Mutations in a nanobody designed against a TNase-like domain protein

The target is a TNase-like domain-containing protein from Alphaproteobacteria, and the sequence used may represent one domain of it. The site is formed by helices and adjoining loops, with nonpolar side chains lying among glutamines and arginines. The binder is a 123-residue nanobody (VHH), numbered sequentially along the chain. All structures and effects described here come from a structural model and remain unverified predictions.

Target sequence: MIRTMAGATIAALAVAGLATTAAARRYQPPSSPLPIAATTGVPTSIHDGDTFRFGKLRVRVWGIDAPELETQFGPAARAQLVQLVADRRVTCRDTGKRNHDRIVAQCWNWQGIDLAAAMTRTGWAVNWSTFSHGRYLADQQAAQRERRGVFAYGVQPWR

Starting binder: QVQLVESGGGLVQAGGSLRLSCAASGRTSSINPMGWFRQAPGKERESVAAIFTIGGSTHYADSVKGRFTISRDNSKNTVYLQMNSLKPEDTAVYYCAADVLILTGGVDVRRYWGQGTQVTVSS

Predicted starting complex, target first:
Amino acid sequence: MIRTMAGATIAALAVAGLATTAAARRYQPPSSPLPIAATTGVPTSIHDGDTFRFGKLRVRVWGIDAPELETQFGPAARAQLVQLVADRRVTCRDTGKRNHDRIVAQCWNWQGIDLAAAMTRTGWAVNWSTFSHGRYLADQQAAQRERRGVFAYGVQPWR
Amino acid sequence: QVQLVESGGGLVQAGGSLRLSCAASGRTSSINPMGWFRQAPGKERESVAAIFTIGGSTHYADSVKGRFTISRDNSKNTVYLQMNSLKPEDTAVYYCAADVLILTGGVDVRRYWGQGTQVTVSS
Repeated sequence: MIRTMAGATIAALAVAGLATTAAARRYQPPSSPLPIAATTGVPTSIHDGDTFRFGKLRVRVWGIDAPELETQFGPAARAQLVQLVADRRVTCRDTGKRNHDRIVAQCWNWQGIDLAAAMTRTGWAVNWSTFSHGRYLADQQAAQRERRGVFAYGVQPWR
Repeated sequence: QVQLVESGGGLVQAGGSLRLSCAASGRTSSINPMGWFRQAPGKERESVAAIFTIGGSTHYADSVKGRFTISRDNSKNTVYLQMNSLKPEDTAVYYCAADVLILTGGVDVRRYWGQGTQVTVSS
């Protein structure tokens, strides 16, 4: 279900350069009849760039949309999430939203890095403004300017 | 700190082949992806091919699909670009690039470049 909720098409910008060388109030978590809980553990599997498991619990990373595993960029997006998690503890705060059989949660790796922000900044997910209220838009714009991830080849991530 | 060294460029007749290599050294554990860009005289640098060192997927510019193949030797942190059916318009300086994810103090992605290797395709 959530994978078919391909959100707004995001326009891409392309720039190539040398060397290393530079939220919104529209989404509010609902008042949930279920407790808002933080879950910490080592993910037991990573399915794609925005979905992983703590055992039987499936987690959808809040606020972003990553390429589906079966698409051209899906395996690369999954690989980026694997690298960010590095088989270490991840802490997730449940938003109270559910998508099919997944909880929708904001998640941080063991270093305190927001997984959604990192996936977006590296160019392997896009800000899903319907849910994020623009929280990851700056990260997406930085990835676009630097031609990271899906933006490296002038490709529109989801059209 | 990552250093990239390209090799394998040269002069070749149209229709011929070349194989470029790019060896990465230094702090290579966080590299993803590695790839090739090229820059012809008077033109902007453009992406050619990339390989994602985790997962192994590849991507190619439309202009080289079916003719160029990128591959990686995981044991050596080396990527290769096999260039077949070369055309005069493939003439350019070819640059290896590697993106490094830095997680200290937040999220940063740094792109490192090689010095470039000249490929010249004569008609």

At the start, the binder's CDR2 lies against target Phe73, Ala76, Ala79, Gln83 and Trp124, with support from binder Ser47 and Ala50 at target Tyr153. CDR3 covers target Leu84, Ile113, Ala118, Arg121, Thr122 and Arg148. Each design mutates the incumbent, the best binder so far, and is compared with it.

1. When introduced into the starting binder, Gly55Asp+Asp99Asn is predicted to impair binding. Binder Gly55, in CDR2, has no stable contact, whereas Asp99, in CDR3, forms a salt bridge with target Arg148. Asparagine has a similar shape but no charge, so losing that bridge is a plausible cause. The variant cannot be placed reliably, however, and Asp55 may also contribute. The starting binder remains the incumbent.

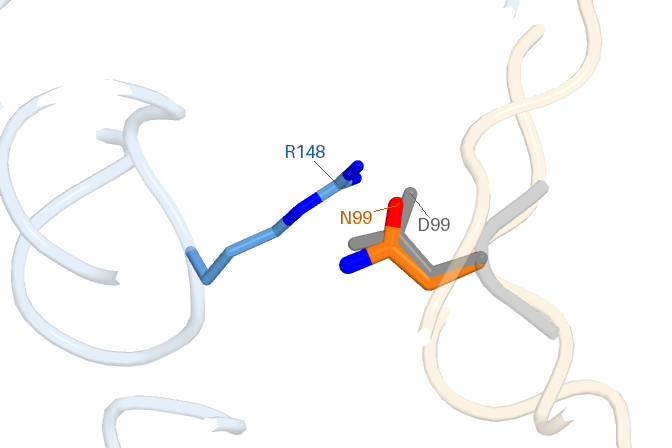
Asp99Asn beside target Arg148, overlaid on the earlier pose, with the old side chain gray, the new one orange and target residues blue. Each close-up shows one of several predicted models, with close polar atoms joined by dashes; some don't hold up in repeat predictions, and the text doesn't count them.

2. What Leu103Lys+Thr104Arg does to predicted binding is strengthen it greatly. In CDR3, Leu103 rests on target Leu84. Its replacement, lysine, lies along target Ile113 and hydrogen-bonds to the backbone of target Gln111, a combination suited to a long aliphatic chain with a polar tip. Neither threonine nor arginine at 104 holds a steady contact. The pose also shifts: binder Asn32 gains a hydrogen bond to target Gln83, and Phe52 replaces Ile54 against target Ala79. Credit cannot be divided between the mutations, and both are carried forward.

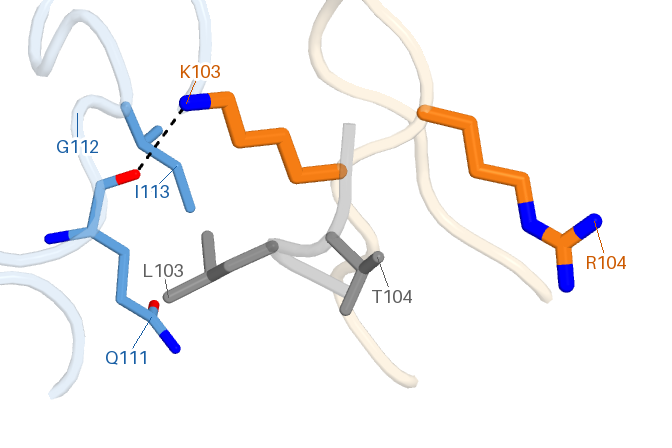
Leu103Lys+Thr104Arg near target Gln111, Gly112 and Ile113, with the old binder overlaid on the new pose.

3. After Gly55Thr, the computed affinity for the target is higher. Where glycine offers no side chain, threonine packs against target Ala79 and Val82, probably covering a nonpolar patch of the helix. Binder Ala61 also gains contact with target Tyr153, while Asn32 loses its hydrogen bond to target Gln83 and Ile54 leaves target Val82. This design becomes the incumbent.

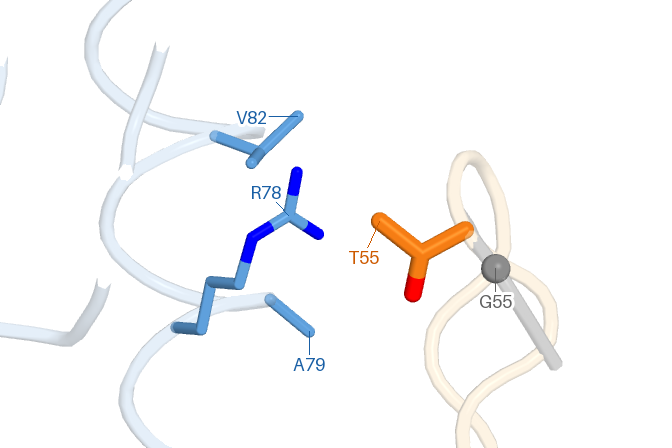
Gly55Thr with target Arg78, Ala79 and Val82.

4. The modelled effect of Ala50Ser+Ile54Thr+Lys103Gly+Asp108Ser on binding is detrimental. In CDR2, Ser50 adds a hydrogen bond to target Tyr153, but Thr54 only grazes target Gln83, against which isoleucine packs. In CDR3, Gly103 gives up the bond to target Gln111 and most contact with target Ile113, and Ser108 loses the salt bridge to target Arg121. Hydrogen bonds gained here and elsewhere apparently fail to offset these losses, and the incumbent stands.

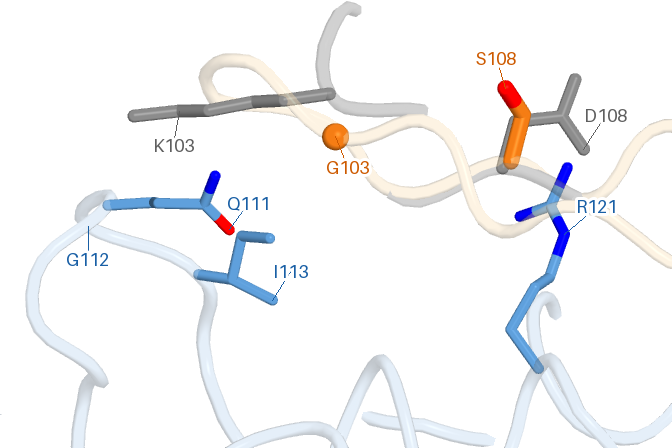
Lys103Gly+Asp108Ser with target Gln111, Gly112, Ile113 and Arg121.

5. In the presence of Lys103Leu+Val109Lys, predicted binding appears greatly diminished. No dependable pose emerges. Binder Val109 packs among target Arg121, Thr122 and Arg148 and makes a backbone hydrogen bond to Arg148, so lysine would bring a positive charge between arginines. Leucine at 103 also cannot donate the side-chain hydrogen bond to target Gln111. Because the starting binder accommodates Leu103, Lys109 is the likelier culprit. Neither is kept.

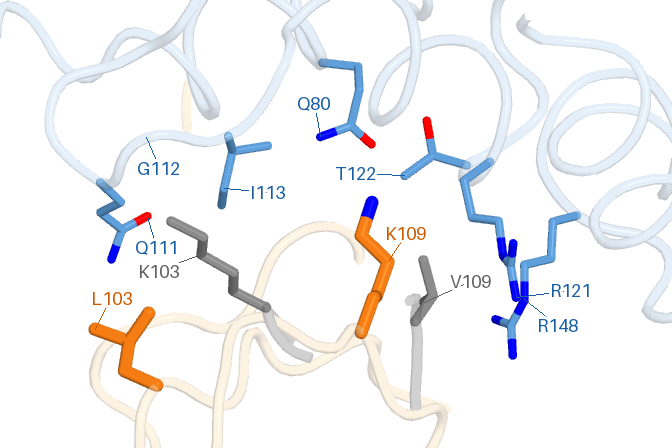
Val109Lys+Lys103Leu overlaid on the earlier pose, near target Gln111, Ile113, Arg121, Thr122 and Arg148.

6. The Ile54Leu+Thr55Asp+Leu101Val+Val107Asp variant's predicted grip on the target is much looser than before. Its placement is uncertain, so only the former contacts offer clues. Binder Thr55 covers target Ala79 and Val82, and Val107 covers target Ile113, Ala117, Ala118 and Arg121. Aspartate at either largely nonpolar site would probably be costly to shield from water. The other mutations reshape the binder side chains facing target Gln83 (position 54) and Leu84, Ile113 and Ala118 (position 101). The incumbent is retained.

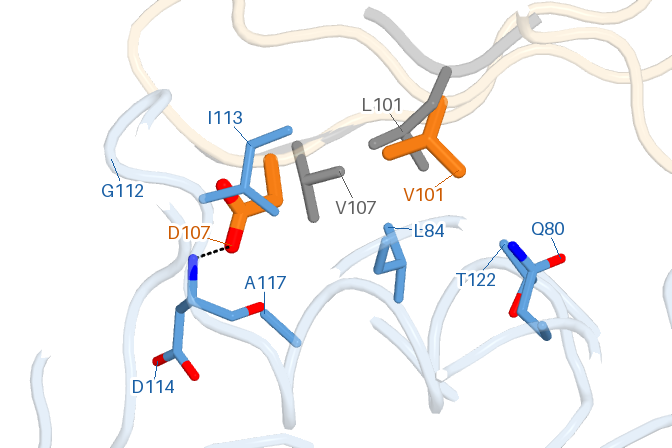
Val107Asp+Leu101Val near target Leu84, Ile113, Ala117 and Thr122.

7. When introduced into the incumbent, Phe52Ile+Val107Ile+Asp108Gln+Val109Thr is expected to impair binding severely. The model finds no convincing arrangement of the complex. Binder Phe52 spans target Ala76, Ala79, Gln80 and Trp124, a surface that isoleucine may be too small to cover. Gln108 removes the charge paired with target Arg121, Thr109 makes a packing position more polar, and Ile107 adds bulk near target Ile113. Their individual effects are unresolved, and none is kept.

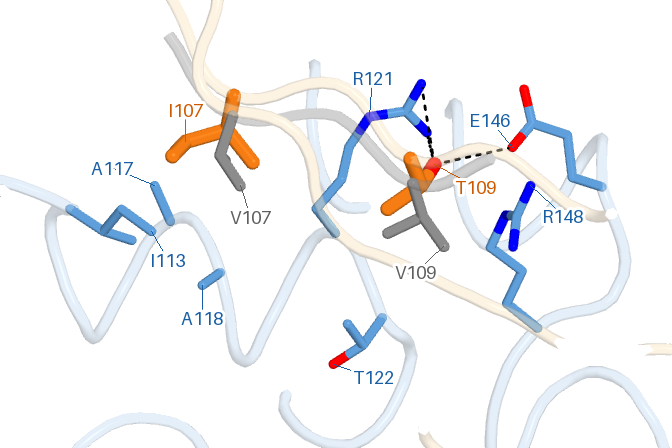
Val107Ile+Val109Thr with target Ile113, Ala118, Arg121, Thr122 and Arg148.

8. What Asn32Tyr+Ile54Phe does to modelled binding is weaken it sharply. Binder Asn32, in CDR1, and Ile54, in CDR2, both lean on target Gln83. Aromatic rings at both positions may crowd this part of the helix, although without a trustworthy pose no clash can be confirmed. The incumbent is unchanged.

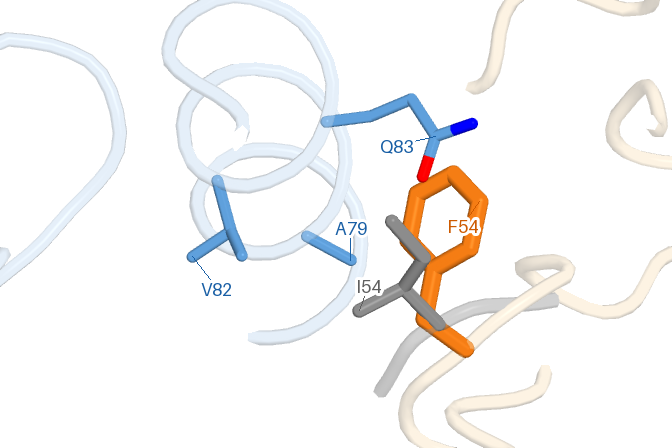
Ile54Phe overlaid on the earlier pose, beside target Ala79, Val82 and Gln83.

9. After Asn32Phe+Phe52Val+Ser57Phe+Arg111Trp, the predicted affinity is far lower. The binder has no well-defined position on the target. As in design 8, a ring replaces Asn32 beside target Gln83, and as in design 7, the ring at 52 is removed from target Trp124. Bulk is also added at binder position 57, which skims target Pro75 and Ala79, and at 111, near target Arg148. Any of these could contribute, and all are discarded.

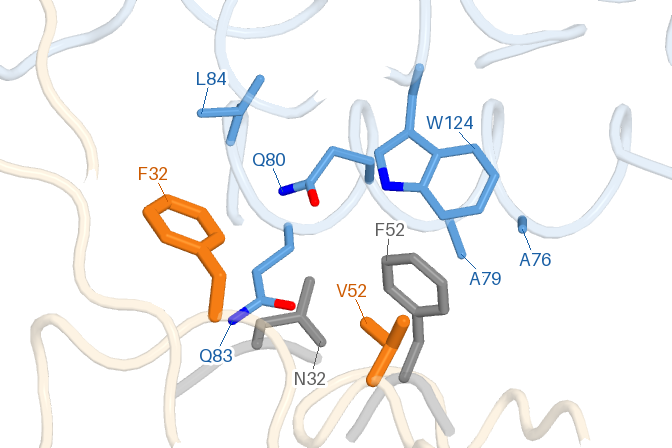
Phe52Val+Asn32Phe with target Ala76, Ala79, Gln80, Gln83 and Trp124.

10. The computed effect of Thr53Ser+Arg111Lys on binding is strongly detrimental. Binder position 53, in CDR2, only brushes target Gln83 with either side chain. In CDR3, Arg111 sits near the like-charged target Arg148, and Lys111 makes only glancing contact with target Glu146, Arg147 and Arg148. The local changes hardly explain so large a drop. Indirect losses may matter more, since binder Asp99 loses its salt bridge to target Arg148 and Ala61 leaves target Tyr153. The incumbent stands.

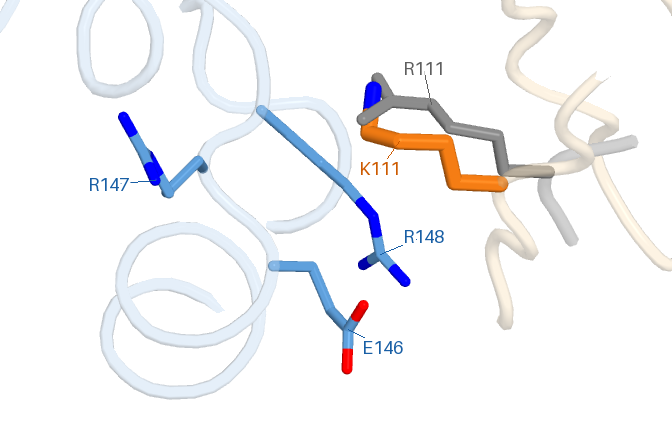
Arg111Lys with target Glu146, Arg147 and Arg148.

11. In the presence of Asp99Pro+Leu101Val, modelled binding appears diminished. Pro99 has no lasting contact in place of the salt bridge to target Arg148. The shorter Val101 still touches target Leu84 and Ile113 but no longer reaches Ala118, and binder Lys103 loses its bond to target Gln111. Together with design 1, this suggests that position 99 benefits from a negative charge, though neither design isolates it. Neither mutation is kept.

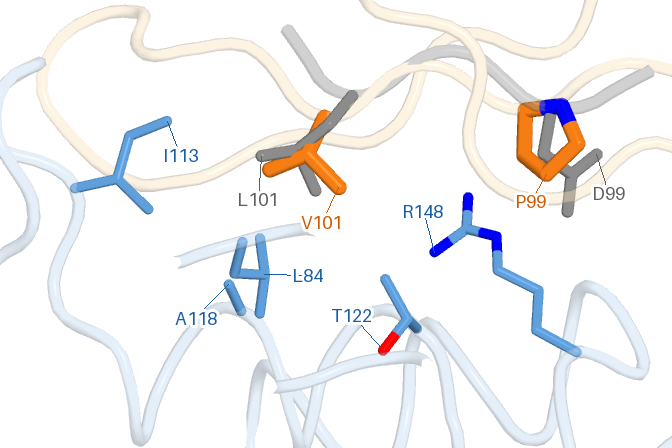
Leu101Val+Asp99Pro with target Leu84, Ile113, Ala118 and Arg148.

12. The Ser57Tyr variant's predicted grip is about as tight as before. In CDR2, serine only skims target Pro75 and Ala79, whereas the tyrosine ring settles on target Pro75 and Ala76. Binder Thr53 and Ile54 also gain contacts around target Gln83, but framework Ser47 and Ala61 lose their packing on target Ala152 and Tyr153. Gains and losses may cancel, and design 3 remains the incumbent.

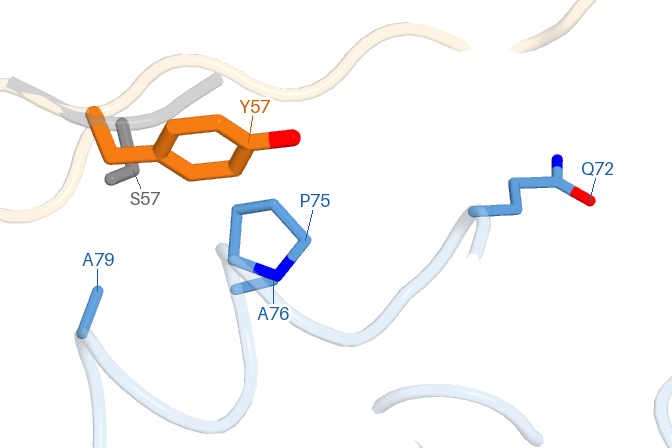
Ser57Tyr with target Gln72, Pro75, Ala76 and Ala79.

13. When introduced into this binder, Thr55Gly+Lys103Leu+Arg104Ala+Arg111Asp is predicted to impair binding greatly. No credible pose is obtained. The reversions remove the side chain covering target Ala79 and Val82 and the amine bonded to target Gln111, while Ala104 replaces a residue without steady contact. Aspartate at binder position 111 might be expected to complement target Arg148, but any such benefit fails to rescue the combination. It is discarded.

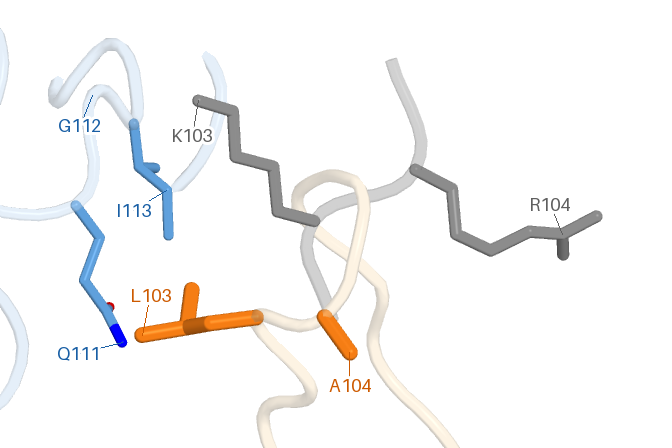
Lys103Leu+Arg104Ala overlaid on the earlier pose, near target Gln111, Gly112 and Ile113.

14. What Ile54Met+Asp99Glu+Val107Phe+Arg110Lys does to computed binding is strengthen it substantially. Where Ile54 packs on target Gln83, the longer, flexible methionine also reaches target Val82 and Ala86, and its backbone hydrogen-bonds to Gln83. Glu99 preserves the salt bridge to target Arg148. Phe107 meets the same target residues as valine (Ile113, Ala117, Ala118 and Arg121) and may cover them more fully. Position 110 stays marginal. Binder Asn32, Thr53 and Arg111 gain hydrogen bonds to target Gln80, Gln83 and the Arg147 backbone, respectively, while Lys103 loses its bond to target Gln111. The mutations share the credit and are carried forward together.

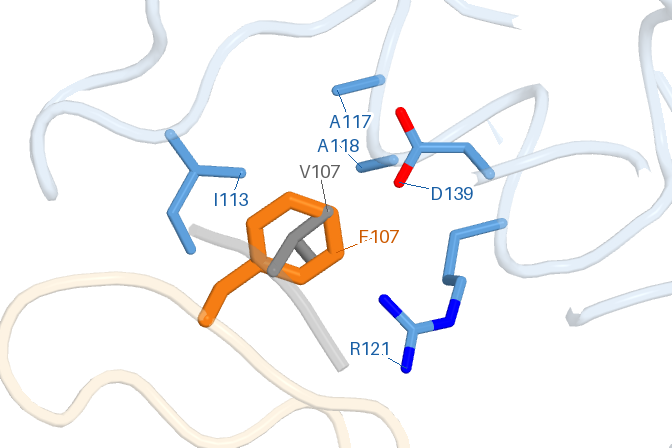
Val107Phe with target Ile113, Ala117, Ala118 and Arg121.

15. After Met54Ile+Thr55Gly+Lys110Arg+Arg111Asn, the expected affinity is much lower. The complex cannot be modelled with confidence. The reversions at 54 and 55 remove side chains that cover target Ala79, Val82 and Ala86, while position 110 has little contact to lose. Binder Arg111 packs on target Arg148 despite their like charges and hydrogen-bonds to the backbone of target Glu146 and Arg147, which asparagine is probably too short to reach. The incumbent is retained.

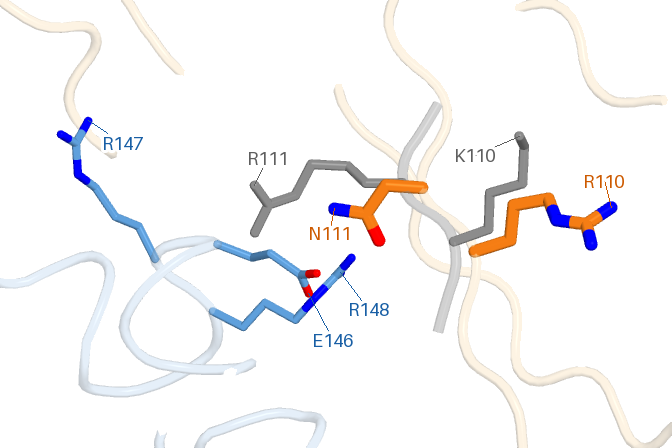
Arg111Asn+Lys110Arg overlaid on the earlier pose, near target Glu146, Arg147 and Arg148.

Design 14 is the best overall, with a confidently modelled interface and far stronger predicted binding than the start. It carries Ile54Met+Gly55Thr+Asp99Glu+Leu103Lys+Thr104Arg+Val107Phe+Arg110Lys.

Final binder: QVQLVESGGGLVQAGGSLRLSCAASGRTSSINPMGWFRQAPGKERESVAAIFTMTGSTHYADSVKGRFTISRDNSKNTVYLQMNSLKPEDTAVYYCAAEVLIKRGGFDVKRYWGQGTQVTVSS

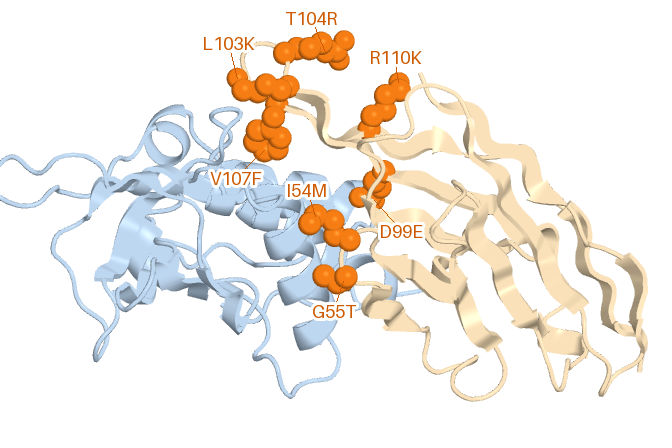
The final complex, with the target pale blue, the binder pale orange and side chains that differ from the start as orange spheres.

Against the target helix from Ala76 to Ala86, the predictions favor an aromatic ring at binder position 52, a long, flexible nonpolar chain at 54 and threonine at 55, the only gain traced to a single mutation. Small polar residues at 32 and 53 hydrogen-bond to the target's glutamines, and binder Ser47, His59 and Ala61 support target Tyr153. In CDR3, the predictions favor lysine at 103 along target Ile113, a large hydrophobe at 107 over target Ala117 and Ala118, and valine at 109. Acidic residues at 99 and 108 pair with target Arg148 and Arg121, while arginine at 111 bonds to the target backbone.

The predictions disfavor aromatic residues at binder position 32, smaller residues at 52, aspartate at 55 or 107, lysine at 109, loss of either acidic residue and replacement of Arg111. These cautions all come from combined mutations and are therefore provisional.